A minibinder for the (S)-ureidoglycine aminohydrolase cupin domain-containing protein

The target, a cupin domain-containing protein from Pseudomonadota, is modelled with this sequence: MSSIYLAGQGLTQSECSVDFPRPDRLVKGNPKRDTYSAYEHPNMSCGIWQCEVGAWNIVFADNKQEFFNVIEGMVRIHDQHGQYIEVTAGQAGIIPPGFVGTFEVVAAVKKYYVVVEA

The starting design is an 85-residue minibinder: SPDAVEDARLRRAFLRLLRAFEAEVERARQEPGPFSDEMYAALREFMRRAKALIRRVKNPYLRERMMQAMYREKSAVERYDDDIS

This is the structural model for those sequences.
């Protein structure tokens, strides 16, 4: 029997996971990343994520995709052709399966995220 | 009750397992580059042992919380190597 989970409570409940981009993928800075998990399932995870200014290369597996909604700050997601989209407060973005590119935090960001793995 | 006593024992065993695995992950993060094949083998063994304890738990709310903690560890390891959350 499962409970209903409040998304977003991760920031106010103080349990967070802290990490940094892998050194071999780092492009700019060395931004601290805070993950506040709201809910974990074999196929889905979600919560709140915060990150300092910086950039690193990302490689999404073929079974993984992410929806996110920016609460504050700004990110740019660059593809391999030099194009990017900007996502800022009130906007959402989607990183599709198999995506290869660069995640850039232009201004310190806080976002809701949902990661699905099929 | 006997179920509550057994559930408490299972919870303590799970927490010991969890803390040992978390320590292993923290040591591995000290090295540059992706996690080793040995680290992923350790994750698989952690998951196997965690599931074995979880499925013996009678209290459904305790079982759900233990499952959440287990999958949180898996996500943290995989997130570090692949991409952002």
């Amino acid at each position: 029997m499962s409970s209903i989970y409040l998304a977003g409570q991760g920031l106010t409940q103080s349990e967070c996971s802290v990490d940094f981009p892998r050194p071999d993928r780092l492009v700019k800075g060395n931004p601290k990343r805070d993950t506040y998990s709201a809910y974990e399932h074999p196929n889905m995870s979600c919560g709140i994520w915060q990150c300092e200014v910086g950039a690193w290369n990302i490689v999404f597996a073929d079974n993984k995709q992410e929806f996110f909604n920016v609460i504050e700050g700004m990110v740019r997601i660059h593809d391999q052709h030099g194009q990017y989209i900007e996502v800022t407060a009130g906007q959402a973005g989607i990183i599709p399966p198999g995506f290869v590119g660069t995640f850039e935090v232009v201004a310190a960001v806080k976002k809701y995220y949902v990661v699905v793995e099929a | 009750s006997p179920d509550a006593v057994e559930d408490a024992r299972l919870r303590r065993a799970f927490l010991r397992l969890l803390r040992a695995f978390e320590a292993e992950v923290e040591r591995a993060r000290q090295e540059p580059g992706p996690f080793s094949d040995e680290m992923y083998a350790a994750l698989r063994e952690f998951m196997r042992r965690a599931k074995a304890l979880i499925r013996r738990v009678k209290n459904p709310y305790l079982r759900e919380r233990m499952m959440q903690a287990m999958y949180r560890e898996k996500s943290a390891v995989e997130r570090y190597d692949d991409d952002i959350s």

The binder lays its third helix across the target's strands, around T35, S37, Y39 and E40. One end of this contact reaches target Y5, the other meets target R22 and R25, and the binder's short tail rests against target W49. All structures and binding changes described here are predictions of a computational model, not experimental observations.

The first variant combines D82P and S85E. Binder D82 hydrogen-bonds through its backbone to target R25, and S85 touches target W49. The pair is predicted to be damaging, and no reliable bound arrangement emerges to show which replacement is responsible. The starting design remains the current lead.

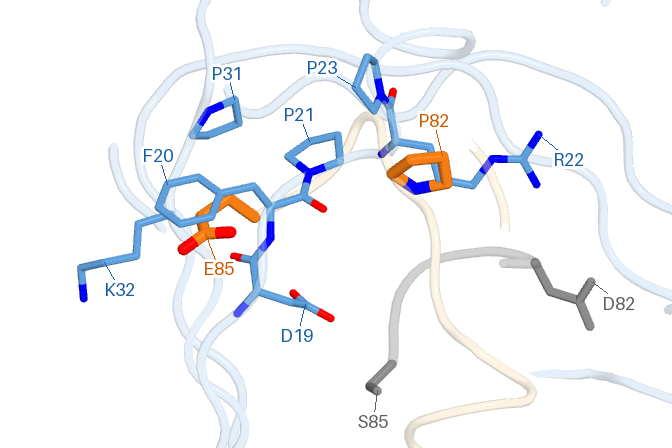
S85E and D82P, laid onto the earlier design's pose near target F20, R22 and P23, with old side chains gray, new ones orange and target residues blue. Throughout, dashed lines are the polar contacts of just the one model drawn; the text follows the consensus of the predictions, so the two can differ.

Y71I replaces a binder tyrosine that lies against target E40 and P42. It is predicted to be damaging. The binder's placement becomes uncertain, but a compact, branched isoleucine may cover this surface less well than a ring.

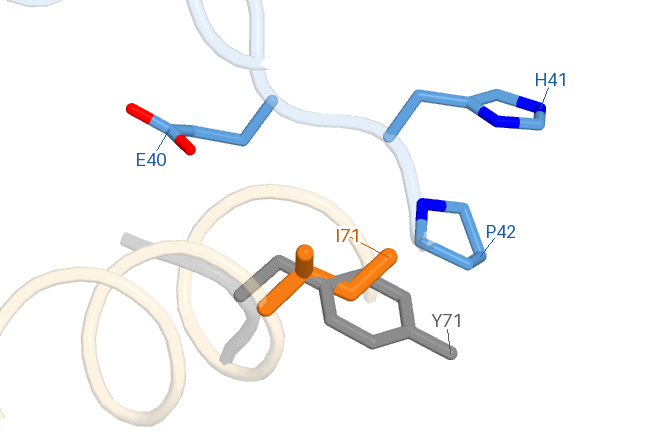
Y71I beside target E40, H41 and P42.

Next come Y61L and Q68W. Binder Y61 only grazes target S3, while Q68 sits against target Y39 and E40 and hydrogen-bonds to the latter's backbone. The model predicts a damaging change and cannot place the binder with confidence. Tryptophan may be too bulky here, though its effect is not isolated.

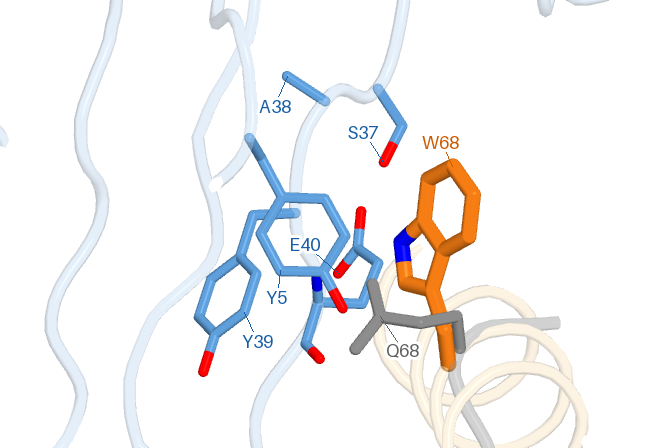
Q68W with target Y5, Y39 and E40.

D82L and S85P change the binder residues that meet target R25 and W49, respectively. This variant is predicted to be strongly advantageous and becomes the current lead. L82 leans on target K64, while P85 nestles among target W49, I58, F60 and F103 and hydrogen-bonds through its backbone to target K111. Binder E78 also gains a salt bridge to target K64, and R79 reaches target Y113. Burying proline's ring in an aromatic pocket is a plausible reason, although leucine may share the credit.

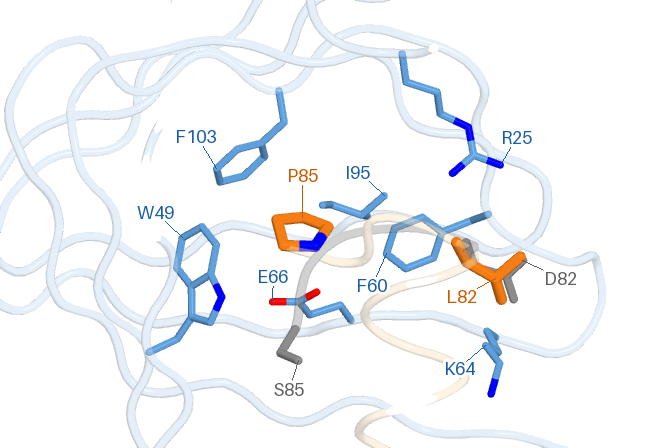
S85P and D82L with target W49, F60, K64 and F103.

Q68I, R72N and P85S arrive together. Binder Q68 contacts target Y5, Y39 and E40, R72 lies along target S37 and E40, and P85 occupies the pocket. The combination is predicted to be strongly damaging, with no dependable pose. Losing the proline could contribute, as could either helix replacement.

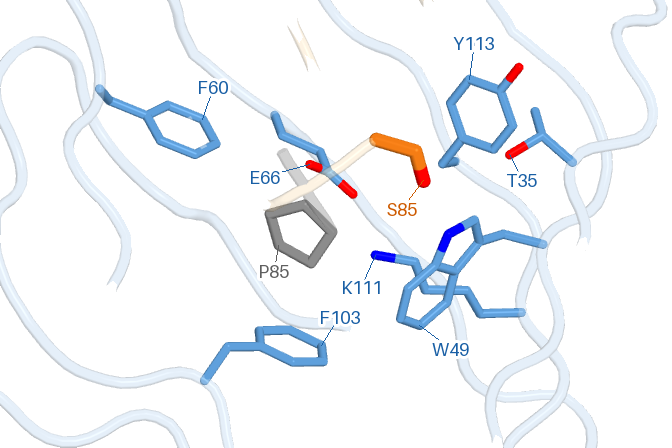
P85S with target W49, F60, F103 and K111.

Another variant carries E64D, Y71S and D81T. Binder E64 hydrogen-bonds to target S3 and Y5, and Y71 covers target E40 and P42. Binder D81 bonds through its backbone to target R22 and R25 and forms a salt bridge with R22. The predicted effect is strongly damaging. D64 hardly reaches target Y5, S71 touches target E40 and H41, and T81 keeps only the backbone bond to target R22. Shorter reach and a lost charge probably both matter.

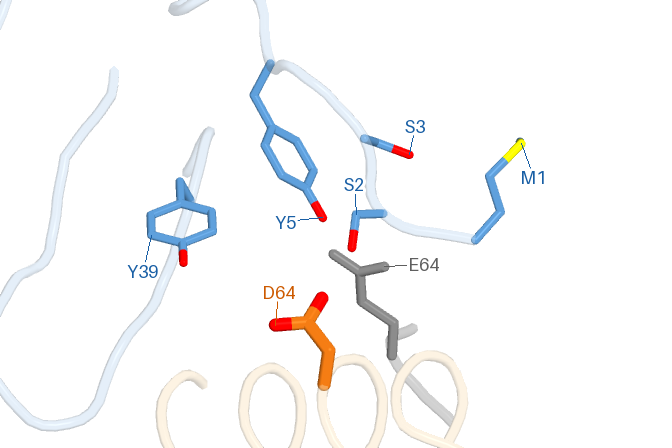
E64D near target S2, S3 and Y5.

M67T, Q68M and L82Y follow. Binder M67 has no stable partner, Q68 meets target Y5, Y39 and E40, and L82 touches target K64. Predicted to be advantageous, all three enter the current lead. M68 keeps the same neighbours without glutamine's hydrogen bond, Y82 makes a backbone bond to target R25, and T67 remains unengaged. Binder I84 also gains contact with target F60. Flexible, nonpolar methionine may suit the two target tyrosines, but no single replacement can be credited.

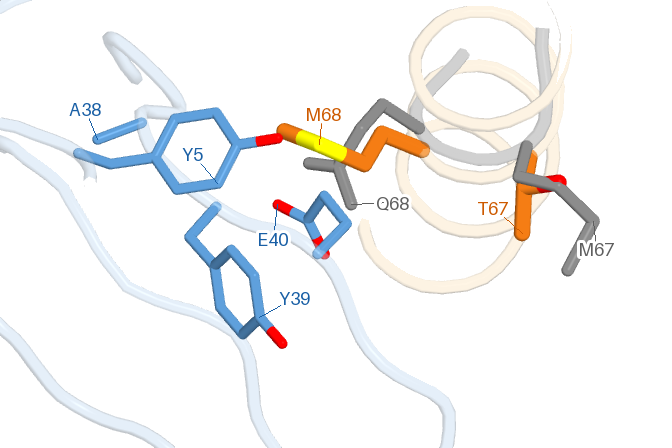
Q68M and M67T with target Y5, Y39 and E40.

R72Y replaces the binder arginine lying along target S37 and E40. It is predicted to be strongly damaging, even though tyrosine keeps both contacts and adds a hydrogen bond to target S17. The contacts do not readily explain this; a positive charge near target E40 may be what is missing.

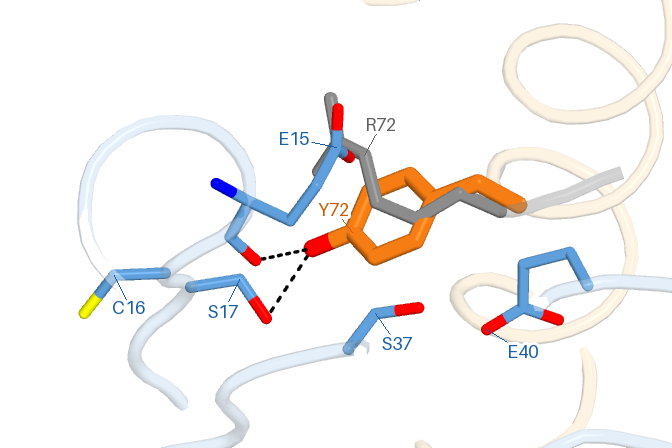
R72Y beside target S17, S37 and E40.

P85A alters the binder's terminal residue, now against target W49, F60 and F103. The model predicts this to be damaging. Alanine makes backbone bonds to target E66 and K111 but, of the three rings, touches only W49. This suggests that filling the pocket matters more than the added hydrogen bond.

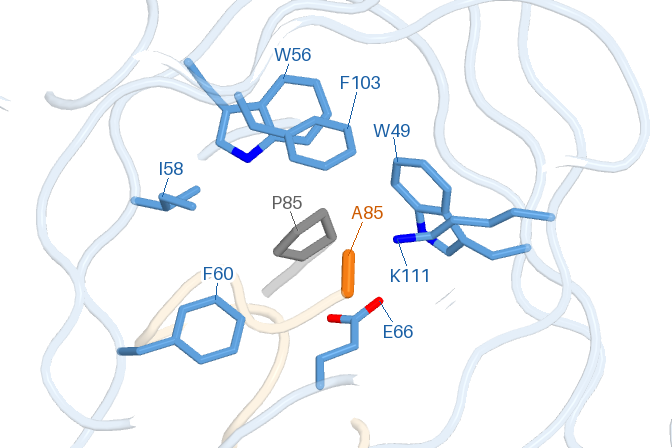
P85A among target W49, F60, E66, F103 and K111.

D83G removes a binder side chain that forms salt bridges with target R25 and R33, hydrogen-bonds to the backbone of target R22 and touches target W56. The replacement is predicted to be advantageous and joins the current lead. G83 makes backbone bonds to target R33 and W56. Binder Y82 trades its bond to target R25 for a backbone pairing with target V59, and the backbone of binder R79 reaches target R33. Glycine's flexibility probably lets the tail settle in a way that outweighs the lost salt bridges.

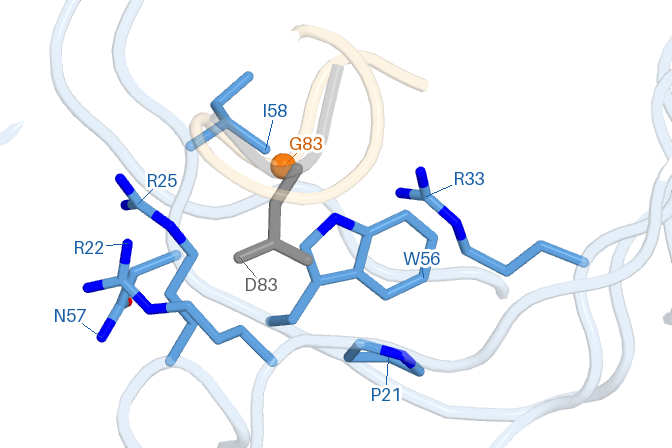
D83G with target R22, R25, R33 and W56.

S75N is paired with R79Q. Binder S75 hydrogen-bonds to target E40, while R79 rests on target Y113 and bonds through its backbone to target R33. Together they are predicted to be strongly damaging. N75 retains its hydrogen bond, but Q79 merely brushes target S45 and V115, which points toward position 79 without isolating it.

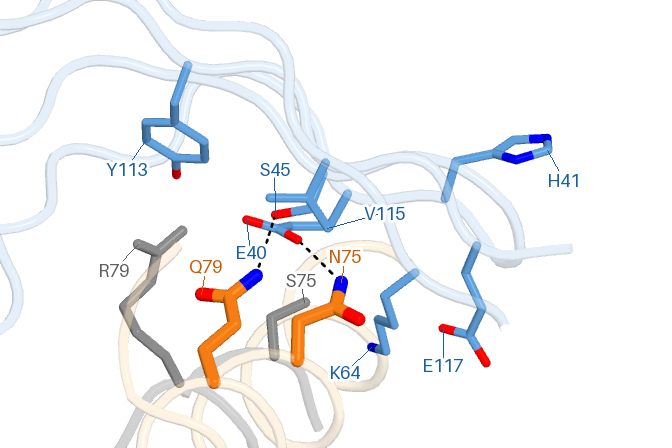
R79Q and S75N near target E40, S45, Y113 and V115.

Y80R exchanges the binder ring that lies against target D19 and R22. A strongly damaging effect is predicted. R80 touches only target R22, binder R79 shifts toward target D19, and binder E78 loses its salt bridge to target K64. Placing one arginine against another may unsettle this end of the helix.

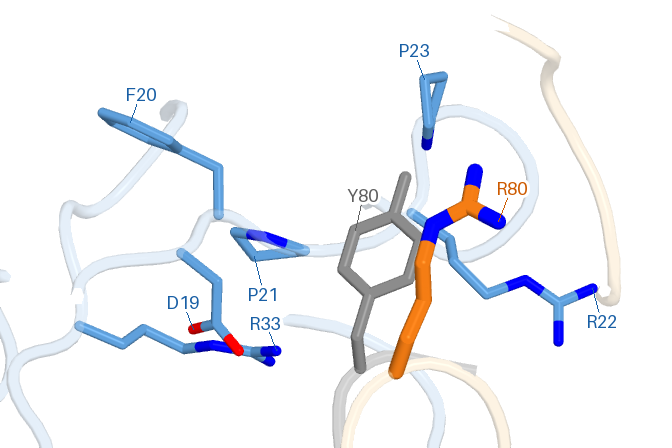
Y80R beside target D19 and R22.

E64F, Y71I and Y80M span the helix, where the old residues contact target S3 and Y5, target E40 through P42, and target D19 and R22, respectively. This variant is predicted to be strongly damaging and yields no trustworthy pose. Y71I is unfavourable alone in the starting design, but the individual shares here are unknown.

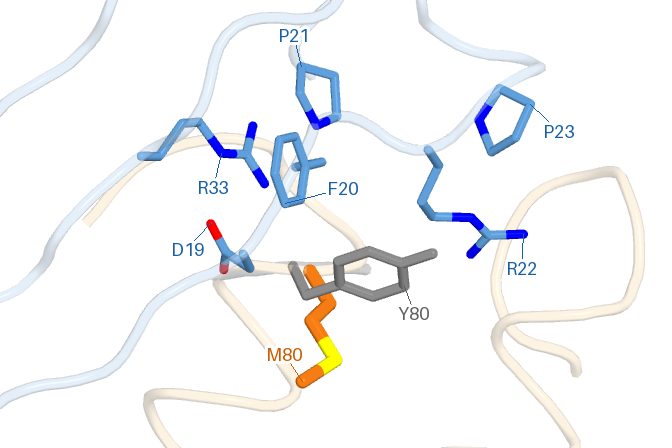
Y80M with target D19, P21 and R22.

K74E reverses the charge of a binder lysine that pairs with target E117 but also sits near the positive target K64. The reversal is predicted to be strongly damaging. Glutamate finds no lasting partner, so the original salt bridge seems worth more than relief from the neighbouring positive charge.

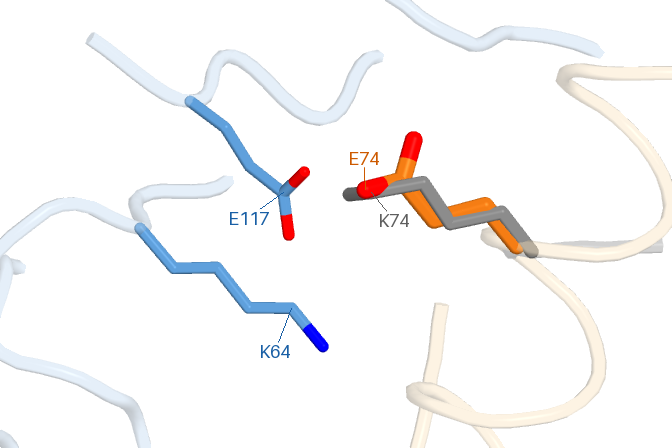
K74E near target K64 and E117.

R29K, on the binder's first helix, changes a residue that only skims target V18 and D19. It is predicted to be tolerated, with essentially no change, and the current lead keeps R29. Lysine still brushes target D19, consistent with a peripheral position where either positive side chain serves.

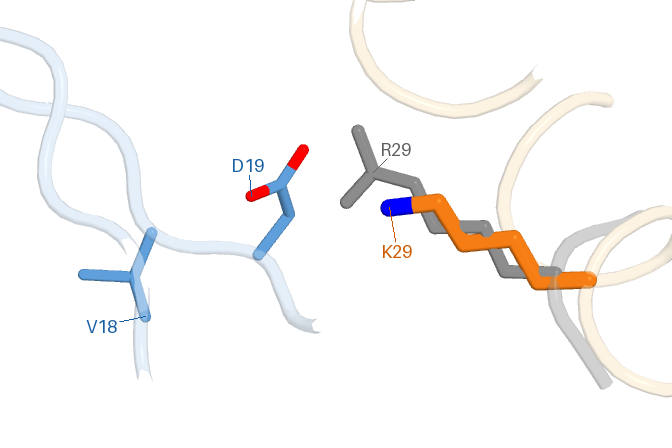
R29K beside target V18 and D19.

D81K comes with I84A. Binder D81 engages target R22 and R25, while I84 touches target F60 and K64 and makes a backbone bond to target R33. The pair is predicted to be strongly damaging. K81 keeps its backbone bonds but loses the salt bridge to target R22, and A84 retains only target F60. Charge repulsion and reduced packing are both plausible causes.

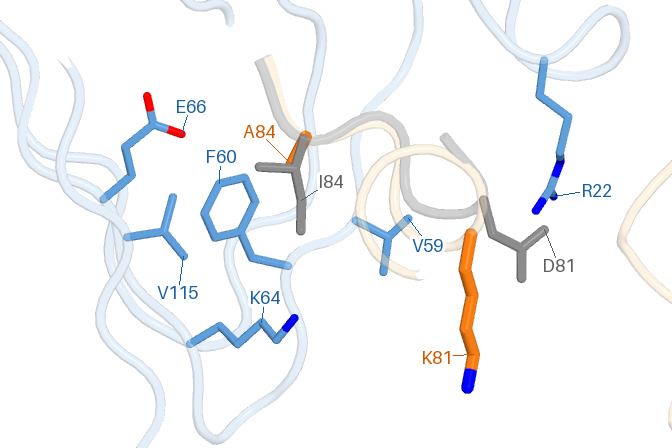
I84A and D81K with target R22, F60 and K64.

T67N, R79V and I84V are made together. Binder T67 has no regular contact, R79 meets target R33 and Y113, and I84 meets target R33, F60 and K64. The model predicts a strongly damaging result. V84 enters the aromatic pocket, but binder P85 loses target I58, and neither N67 nor V79 holds a contact. Losing the arginine and rearranging the tail may both contribute.

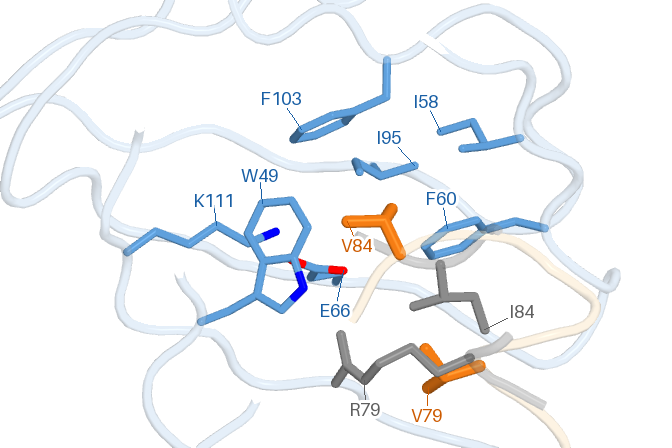
I84V and R79V with target W49, I58, F60 and F103.

The best design carries M67T, Q68M, D82Y, D83G and S85P. It has a confidently modelled interface and is predicted to bind far better than the start: SPDAVEDARLRRAFLRLLRAFEAEVERARQEPGPFSDEMYAALREFMRRAKALIRRVKNPYLRERMTMAMYREKSAVERYDYGIP

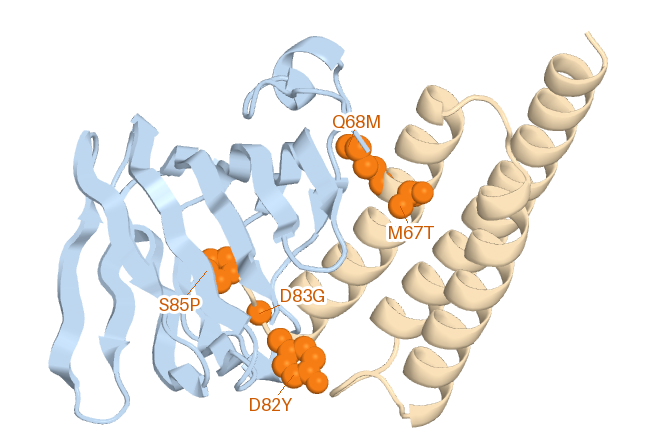
The whole final complex, with the target pale blue, the binder pale orange and side chains that differ from the start as orange spheres.

The predictions favor a binder whose tail fits the target's aromatic pocket: proline at 85 against target W49, I58, F60, I95 and F103, isoleucine beside it at 84, and glycine at 83 to allow backbone hydrogen bonds. Along the binder helix, they favor tyrosines at 71 and 80, arginine at 72 near target E40, and lysine at 74 opposite target E117. Support for binder E64, M68, S75, R79, D81, Y82 and I84 comes only from combined replacements, so it is less certain. The predictions disfavor shrinking the pocket residue, giving up the rings at 71 or 80, removing the positive charge at 72 or 74, and placing a new positive charge beside target R22.